# An antibody Fv against a DUF4911 domain-containing protein

The target is a DUF4911 domain-containing protein from Desulfonatronovibrionaceae. The surface covered by the starting antibody centres on a β-strand near the C-terminus and extends along the tail that follows it. All structures and binding outcomes described here are computed, and none is measured.

Target sequence: MSFTPLFSRRVYVELERKDIALFKFLLESMDNLAYMSVVDKYRAVVQLVYAPGSEDDLDNFLAAAGREINLKVVYRGALKNEKNF

Starting design: VH: EVQLVESGGGLVQPGGSLRLSCAASGFVFTDLAMNWVRQAPGKGLEWVGEIRNKSYSYTTHYAESVKGRFTISRDDSKNSLYLQMNSLKTEDTAVYYCARGTVGINRDGTTLITIGPWGQGTTVTVSS VL: DIVMTQTPLSLSVTPGQPASISCKSSQSLLTDYDVYRLNWVLQKPGQSPQRLIYEADTRDSGVPDRFSGSGSGTDFTLKISRVEAEDVGVYYCMQGYGSVTFGQGTKLEIK

Predicted complex (target, then binder):
Amino acid sequence: MSFTPLFSRRVYVELERKDIALFKFLLESMDNLAYMSVVDKYRAVVQLVYAPGSEDDLDNFLAAAGREINLKVVYRGALKNEKNF
Amino acid sequence: EVQLVESGGGLVQPGGSLRLSCAASGFVFTDLAMNWVRQAPGKGLEWVGEIRNKSYSYTTHYAESVKGRFTISRDDSKNSLYLQMNSLKTEDTAVYYCARGTVGINRDGTTLITIGPWGQGTTVTVSS
Amino acid sequence: DIVMTQTPLSLSVTPGQPASISCKSSQSLLTDYDVYRLNWVLQKPGQSPQRLIYEADTRDSGVPDRFSGSGSGTDFTLKISRVEAEDVGVYYCMQGYGSVTFGQGTKLEIK
């Protein structure tokens, strides 16, 4: 039996330093949505690693969190392409 | 399903103006940058410009060939992207594609652009 | 603007044989995120362009695994391990660092 390997996807979000702990707490309240790492402590840029197919849930989370804290997506590689080759 | 549908193409004389529209659906339009790309008959692809989302204050960037003549705008409430083309030249004759982008910015402020998926295109002909 | 140079500009390939397309940029495409802002785009006859590869080496969803991208810095390669009839079209490399420029295109045909 053949399984397609799970690819992790990444998005990078800039916060204010004071909001990192709150953001992490909010993210952890979402059941296995993404894994967070701080990648630039001076700009407070965090990396969110998530499974393909979770893009909509992640975007909804970021929109909701963005109403409570100042956050900005600073890098995203690509979004899911709905049309196949 | 992501869909991008361009409209507004047509025949126009040199020096004229034309406004293209792109209706977007199947994704969260307000989260993403949007792009225009054109292709002259029998030629390769040429980027026209980008408009960023609200988080980046709808900042625009243009290819040198169109700077000062073309203006990109968007209406997030209508999921629509626009291209206002003024002072048209015969070399602006092309199929114009609407394309979805992603968000990216280096530490030094340099915009990082990715394009796709693409619409079906709308044809602009600039001829006497 | 960053100049993108593709070679070859035309390929004629027997079905089932490999194909390789080179793309060189006039400056590094490395981002602060340790990925390259280099895409490969295919335009099949009579169709809109479609992205195959982003970040130099990552296939877009639904792209067959016979397509692979590689490279770093300024030198990038698209490979097709076994060319099929549906692979005909024009292949463009595209940089997205500060602005967007495309290579000249490589027309792939079947012998």
């Amino acid at each position: 039996m053949s399984f397609t390997p799970l690819f992790s996807r990444r998005v990078y979000v800039e916060l204010e330093r004071k909001d990192i702990a709150l953001f992490k707490f909010l993210l952890e309240s979402m059941d296995n949505l993404a894994y967070m790492s701080v990648v630039d402590k001076y700009r407070a840029v965090v990396q969110l690693v998530y499974a393909p197919g979770s893009e909509d849930d992640l975007d909804n989370f970021l929109a909701a969190a963005g109403r409570e804290i100042n956050l900005k997506v600073v890098y995203r590689g690509a979004l899911k392409n709905e049309k196949n080759f | 399903e992501v869909q991008l549908v361009e409209s507004g193409g047509g025949l126009v004389q040199p020096g004229g103006s034309l406004r293209l529209s792109c209706a977007a659906s199947g994704f969260v339009f307000t989260d993403l940058a949007m792009n225009w790309v054109r292709q002259a008959p029998g030629k390769g692809l040429e980027w026209v410009g980008e408009i960023r989302n609200k988080s980046y204050s709808y900042t625009t960037h243009y290819a040198e060939s169109v700077k000062g003549r073309f203006t990109i705008s968007r209406d997030d409430s209508k999921n629509s992207l626009y291209l206002q083309m003024n002072s048209l030249k015969t070399e602006d004759t092309a199929v114009y594609y609407c394309a979805r982008g992603t968000v990216g910015i280096n530490r030094d402020g340099t915009t990082l652009i990715t394009i796709g998926p693409w619409g079906q295109g709308t044809t602009v002909t600039v001829s006497s | 603007d960053i100049v993108m140079t593709q070679t070859p500009l035309s390929l004629s390939v027997t079905p089932g044989q490999p194909a390789s397309i080179s793309c060189k940029s006039s400056q590094s495409l490395l981002t602060d995120y340790d990925v390259y802002r280099l895409n490969w785009v295919l335009q099949k006859p009579g169709q809109s362009p479609q992205r195959l590869i982003y970040e130099a080496d990552t296939r877009d969803s639904g792209v067959p695994d016979r397509f692979s991208g590689s490279g770093s810095g300024t030198d990038f390669t698209l490979k097709i391990s076994r060319v099929e009839a549906e692979d005909v079209g024009v292949y463009y490399c595209m940089q997205g660092y500060g602005s967007v420029t495309f290579g000249q295109g490589t027309k792939l045909e079947i012998k």

Numbering runs sequentially along each chain and follows no antibody scheme. At the start, heavy-chain CDR-H3 lies along the target strand, making backbone hydrogen bonds with V74 and R76, while light-chain CDR-L1 and CDR-L2 gather around target Y75. Each candidate adds a mutation to the best design so far.

## 1. Heavy-chain I to V at position 105

Heavy-chain I105, in CDR-H3, rests against target V74 and pairs with its backbone. There is reason to expect that valine makes binding neither stronger nor weaker, so the starting design stays.

V105 keeps these interactions, suggesting that the extra methyl group of isoleucine matters little. Elsewhere, heavy-chain R107 meets target R43, and heavy-chain V103 leaves target V73.

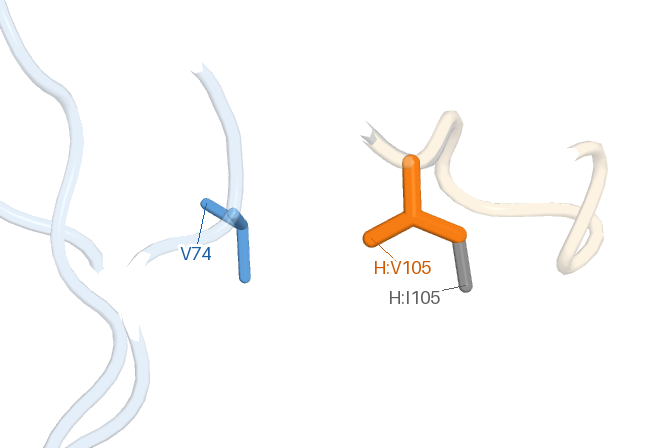
Heavy-chain I to V at position 105 beside target V74, with the old side chain gray, the new one orange and the target blue. The close-ups each come from a single predicted structure, whose polar contacts are dashed; the description keeps to bonds found in a majority of the models.

## 2. Light-chain Y to E at position 33

Light-chain Y33, in CDR-L1, nestles against target Y12, V74 and Y75. Should it become glutamate, recognition of the target is predicted to deteriorate sharply.

No reliable bound arrangement emerges. A plausible reason is that a carboxylate, which is costly to remove from water, substitutes poorly for a ring among aromatic and nonpolar neighbours.

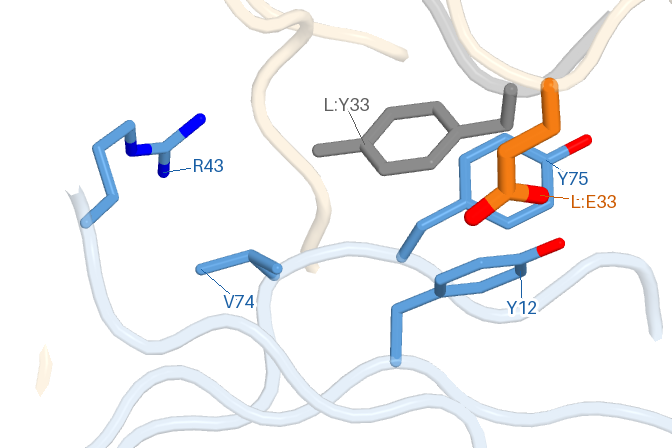
Light-chain Y to E at position 33, overlaid on the earlier pose with target Y12, R43, V74 and Y75.

## 3. Heavy-chain G to W at position 104

Heavy-chain G104, in CDR-H3, only grazes target V74 and Y75. The tryptophan variant is expected to associate far less readily than the best design so far.

Its placement on the target is uncertain. G104 lies between residues that hydrogen-bond to the target backbone, so a bulky indole may prevent the close approach this pairing requires.

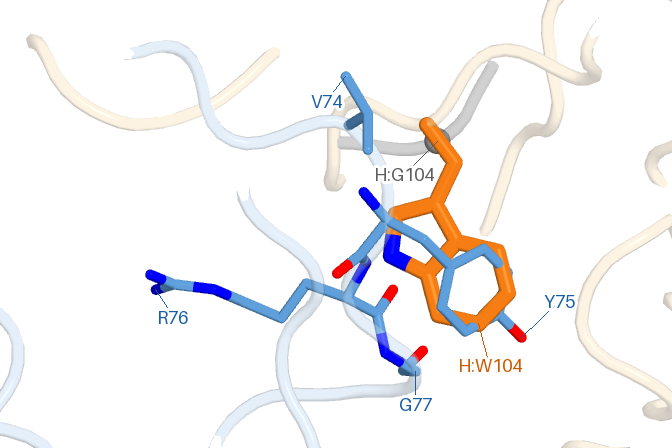
Heavy-chain G to W at position 104, overlaid on the earlier pose with target V74, Y75, R76 and G77.

## 4. Light-chain Y to T at position 33

Threonine offers a hydroxyl on a short, branched side chain in place of the ring that lies against target Y12, V74 and Y75. Compared with the best design so far, this mutation is predicted to reduce affinity greatly.

The complex cannot be modelled with confidence. Since threonine is neutral, charge alone is unlikely to explain the glutamate result; the shared loss is the tyrosine ring and its reach.

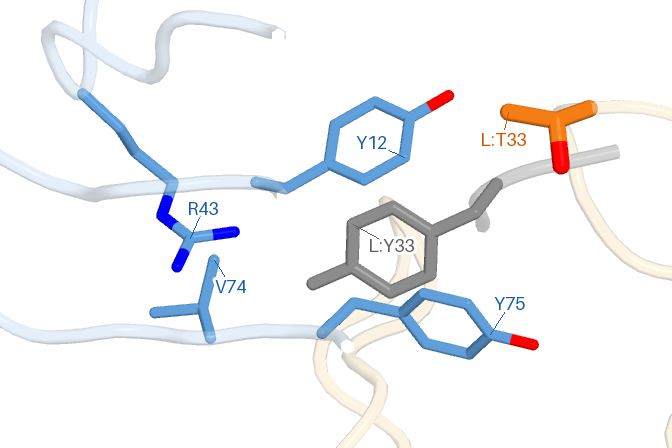
Light-chain Y to T at position 33, superposed on the earlier pose with target Y12, R43, V74 and Y75.

## 5. Heavy-chain G to K at position 104

Lysine puts a long, flexible, positive side chain where glycine skims target V74 and Y75. For this variant, we would expect binding to be much weaker than that of the best design so far.

No dependable complex results. Lysine and tryptophan differ widely in chemistry, which points to a lack of room, or to a backbone conformation that glycine adopts more easily.

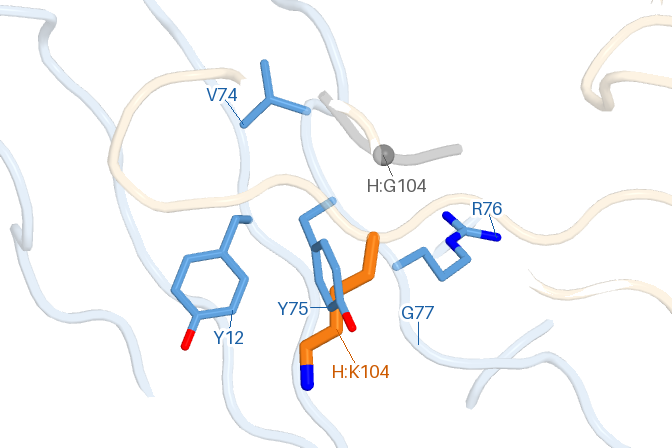
Heavy-chain G to K at position 104, superposed on the earlier pose with target Y12, V74, Y75, R76 and G77.

## 6. Heavy-chain D to Q at position 31

Heavy-chain D31, in CDR-H1, has no consistent contact with the target. There is reason to expect that glutamine makes binding much stronger, and this candidate becomes the best design so far.

The antibody shifts on the target. Q31 settles against D59 and A63 of a target helix, and its backbone hydrogen-bonds to target R76. Heavy-chain V28 reaches target D56 and D59, and heavy-chain L32 moves from target L79 to R76. Heavy-chain V2 and R100 give up their packing against target E82 and L79, respectively. Removing a negative charge probably lets the loop approach the acidic helix.

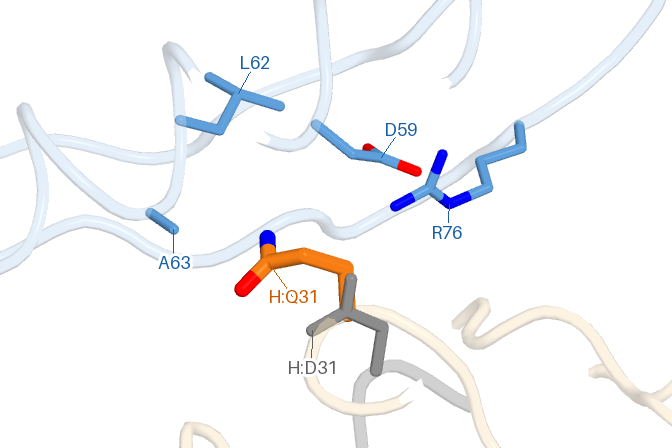
Heavy-chain D to Q at position 31, with target D59, L62, A63 and R76.

## 7. Heavy-chain G to K at position 104, with Q31 present

In the shifted complex, heavy-chain G104 still makes only glancing contact with target V74 and Y75. Should lysine be introduced here, recognition is predicted to deteriorate severely.

Again the variant finds no convincing placement. The new helix contacts apparently cannot compensate for disturbing CDR-H3 where it meets the strand.

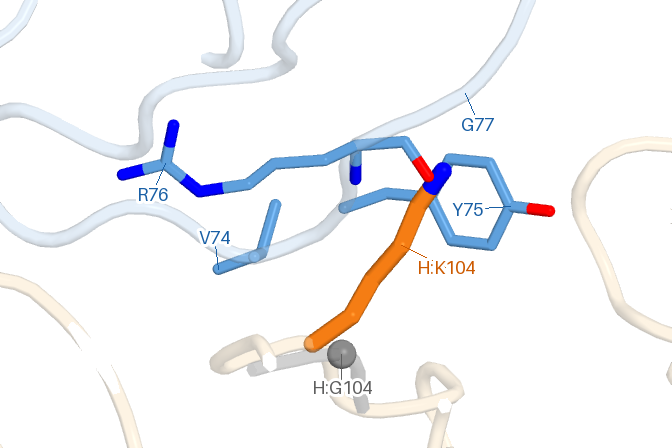
Heavy-chain G to K at position 104, laid over the earlier pose with target V74, Y75, R76 and G77.

## 8. Heavy-chain L to D at position 32

Heavy-chain L32, in CDR-H1, now leans on target R76. The aspartate variant is predicted to associate far less readily than the best design so far.

Although aspartate could in principle pair with arginine, D32 ends up near the like charge of target D59. The backbone hydrogen bond from heavy-chain Q31 to target R76 also disappears. Repulsion and the loss of leucine's packing are the likely costs.

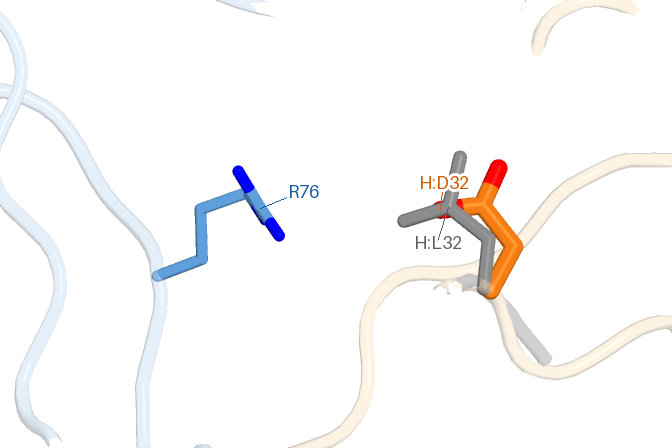
Heavy-chain L to D at position 32, with target R76.

## 9. Heavy-chain R to D at position 107

Heavy-chain R107, in CDR-H3, lies against target R43, bringing positive charges close together. Compared with the best design so far, aspartate is predicted to reduce affinity greatly.

No trustworthy complex is obtained, and the contacts do not explain why removing an apparent repulsion does harm. Arginine may contribute through its packing or by supporting the shape of the loop.

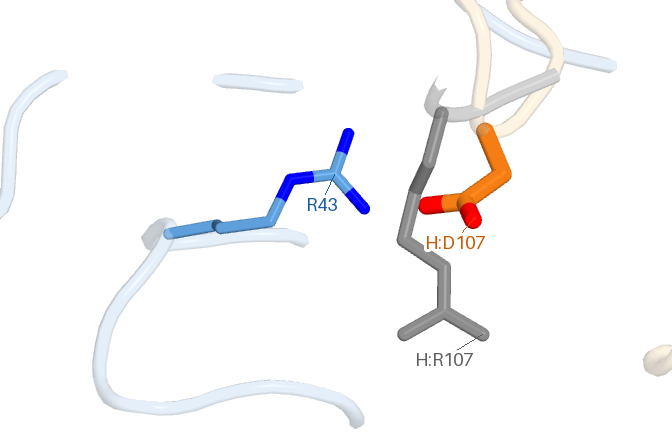
Heavy-chain R to D at position 107, laid over the earlier pose with target R43.

## 10. Light-chain V to T at position 35

Light-chain V35, in CDR-L1, contacts target Y75 and K80. For the threonine variant, we would expect binding on par with that of the best design so far, and valine is retained.

T35, similar in shape, still rests on target Y75 and adds a hydrogen bond to it, but no longer packs against K80. The new bond may do little more than replace one made with water.

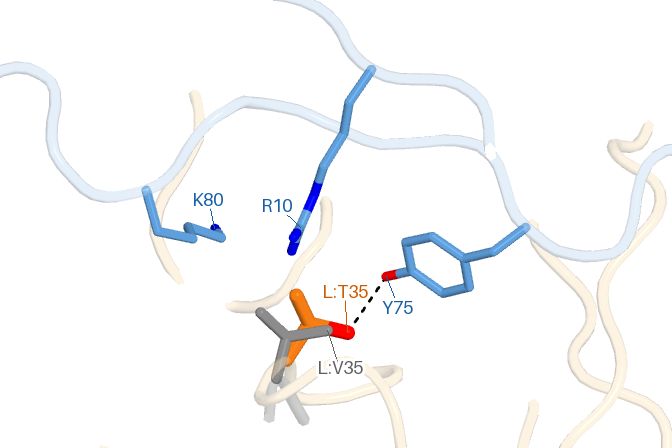
Light-chain V to T at position 35, with target R10, Y75 and K80.

## 11. Light-chain Y to L at position 33

Light-chain Y33 now sits against target Y12 and Y75 and hydrogen-bonds to the backbone of target V74. There is reason to expect that leucine makes binding much weaker.

The bound geometry is left in doubt. Hydrophobicity alone seems insufficient, as leucine supplies neither a flat aromatic face nor a hydroxyl.

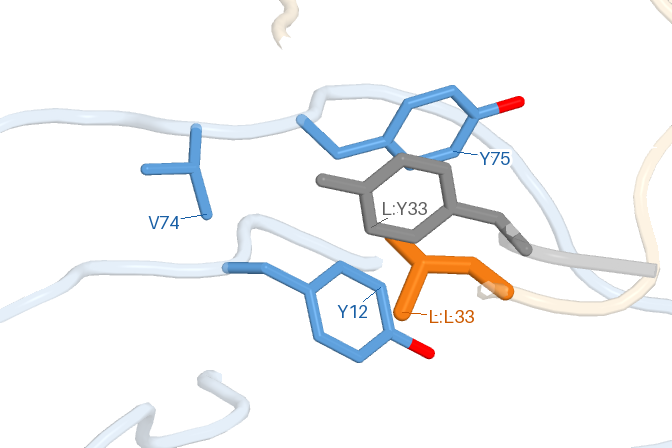
Light-chain Y to L at position 33, with target Y12, V74 and Y75.

## 12. Heavy-chain V to I at position 28

Heavy-chain V28, in CDR-H1, touches D56 and D59 on the target helix. The isoleucine variant is expected to associate less readily than the best design so far.

I28 keeps these neighbours and also reaches target N60, so lost contacts do not account for the result. Extra hydrocarbon may cover polar groups without replacing their bonds to water.

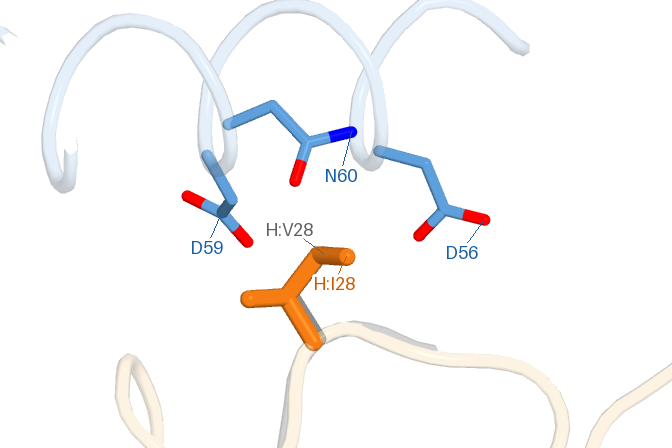
Heavy-chain V to I at position 28, with target D56, D59 and N60.

## 13. Heavy-chain T to Q at position 114

Heavy-chain T114 belongs to CDR-H3 but makes no persistent target contact. Compared with the best design so far, glutamine is predicted to preserve affinity, and it is not carried forward.

Q114 likewise stays clear of the target, which probably explains the tolerance. Light-chain R37 loses its packing against target Y75 at no evident cost.

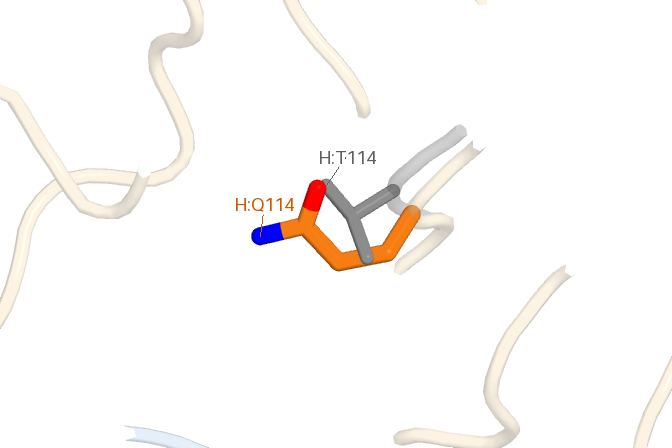
Heavy-chain T to Q at position 114, with no target residue near enough to be drawn.

## 14. Light-chain Y to R at position 54

Light-chain Y54 is a framework residue resting on target A78. For the arginine variant, we would expect weaker binding than for the best design so far.

R54 still touches target A78 but brings its charge close to target R9. Target K80 also loses its salt bridge and packing with light-chain E55, along with its hydrogen bond to light-chain T58. An added positive charge appears ill suited to this basic part of the target.

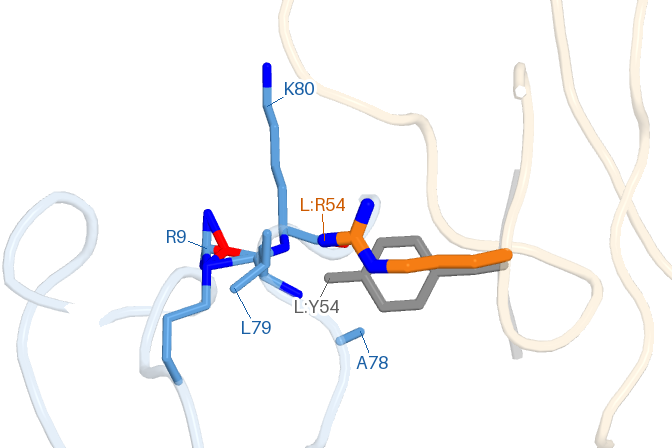
Light-chain Y to R at position 54, with target R9, A78, L79 and K80.

## 15. Light-chain Y to I at position 33

Isoleucine, nonpolar and β-branched, replaces the tyrosine that contacts target Y12 and Y75 and bonds to the V74 backbone. Should this mutation be made, recognition is predicted to deteriorate sharply.

No well-defined complex emerges. Acidic, small polar and aliphatic replacements all fare alike, suggesting that the site depends on tyrosine's ring, its far-reaching hydroxyl, or both.

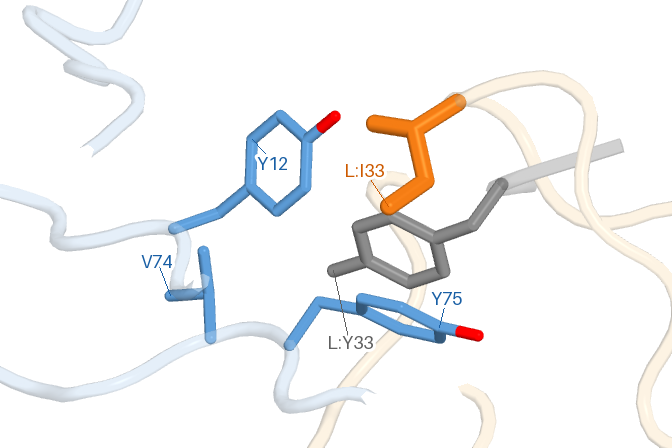
Light-chain Y to I at position 33, with target Y12, V74 and Y75.

## 16. Heavy-chain L to Y at position 32

Tyrosine brings a ring and a hydroxyl to the CDR-H1 position where leucine leans on target R76. There is reason to expect that this mutation makes binding stronger, and it joins Q31 in the best design so far.

Y32 stays against target R76 while also packing against target D59 and hydrogen-bonding to it. Heavy-chain V103 gains contact with target V73, whereas heavy-chain V28 leaves target D56 and the heavy-chain Q31 backbone loses its bond to target R76. The likely advantage is that tyrosine donates a hydrogen bond to the same carboxylate that would repel aspartate.

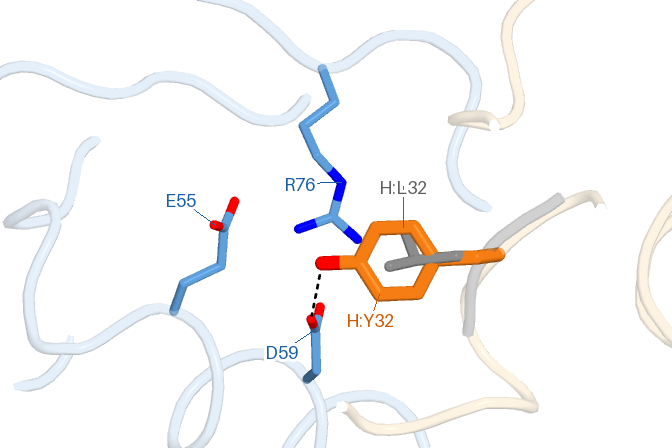
Heavy-chain L to Y at position 32, with target E55, D59 and R76.

## 17. Light-chain V to A at position 35

Light-chain V35 lies against target Y75, and alanine trims it to a methyl group. This variant is predicted to associate about as readily as the best design so far, which keeps its valine.

A35 only brushes target R10, Y75 and K80. Meanwhile, light-chain Y33 gains packing against target V74, and light-chain E55 forms a salt bridge with target R10 and, through its backbone, a hydrogen bond with target K80. Either valine contributes little or these adjustments offset its loss.

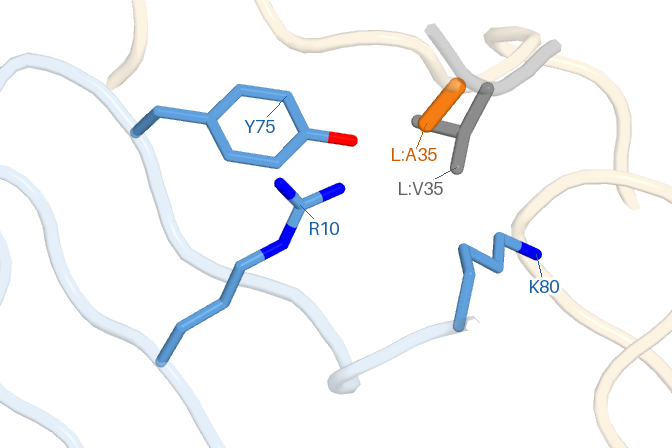
Light-chain V to A at position 35, with target R10, Y75 and K80.

## 18. Heavy-chain Q to M at position 31

Heavy-chain Q31 now lies across target D59, L62 and A63. Compared with the best design so far, methionine is predicted to preserve affinity, and glutamine stays.

M31 covers the same residues without an amide. This suggests that length and the absence of a negative charge matter more here than side-chain hydrogen bonding.

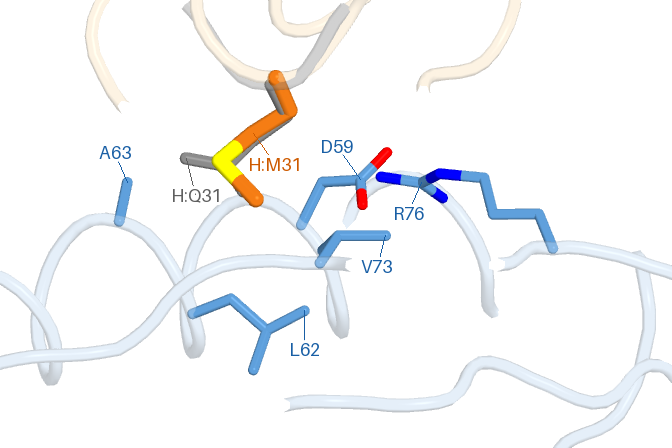
Heavy-chain Q to M at position 31, with target D59, L62, A63, V73 and R76.

## The final design and what the target favors

The best design overall is candidate 16, which carries heavy-chain D to Q at position 31 and L to Y at position 32. It is predicted to bind far better than the starting design, and its interface is modelled with confidence.

Final design: VH: EVQLVESGGGLVQPGGSLRLSCAASGFVFTQYAMNWVRQAPGKGLEWVGEIRNKSYSYTTHYAESVKGRFTISRDDSKNSLYLQMNSLKTEDTAVYYCARGTVGINRDGTTLITIGPWGQGTTVTVSS VL: DIVMTQTPLSLSVTPGQPASISCKSSQSLLTDYDVYRLNWVLQKPGQSPQRLIYEADTRDSGVPDRFSGSGSGTDFTLKISRVEAEDVGVYYCMQGYGSVTFGQGTKLEIK

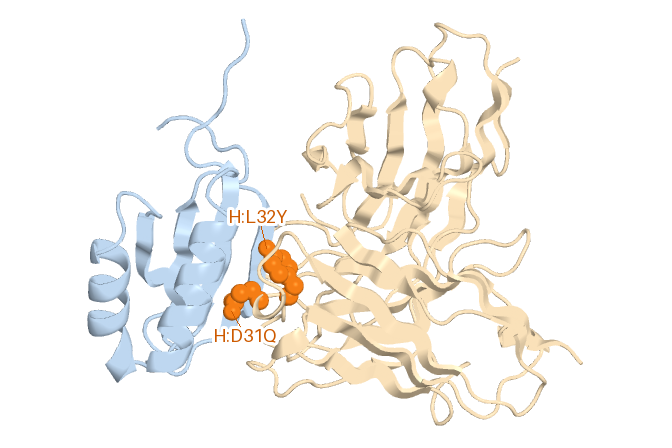
The whole final complex, with the target pale blue, the binder pale orange and the side chains that differ from the start as orange spheres.

The predictions favor a binder that engages both the target's K72–A78 strand and the helix around D59. Along the strand, they favor glycine at heavy-chain 104, next to an isoleucine or valine at 105 that pairs with the backbone of target V74. They strongly prefer tyrosine at light-chain 33, against target Y12 and Y75, to every replacement tried, although no other aromatic residue is tested.

At the helix, they favor a long, neutral side chain such as glutamine or methionine at heavy-chain 31, tyrosine at heavy-chain 32 to span target D59 and R76, and valine over isoleucine at heavy-chain 28. Light-chain 35 accepts valine, threonine or alanine, and heavy-chain 114 accepts threonine or glutamine.

The predictions argue against aspartate at heavy-chain 31 or 32, large side chains at heavy-chain 104, and arginine at light-chain 54. They also favor keeping heavy-chain R107 over changing it to aspartate, despite the like charge of target R43 beside it.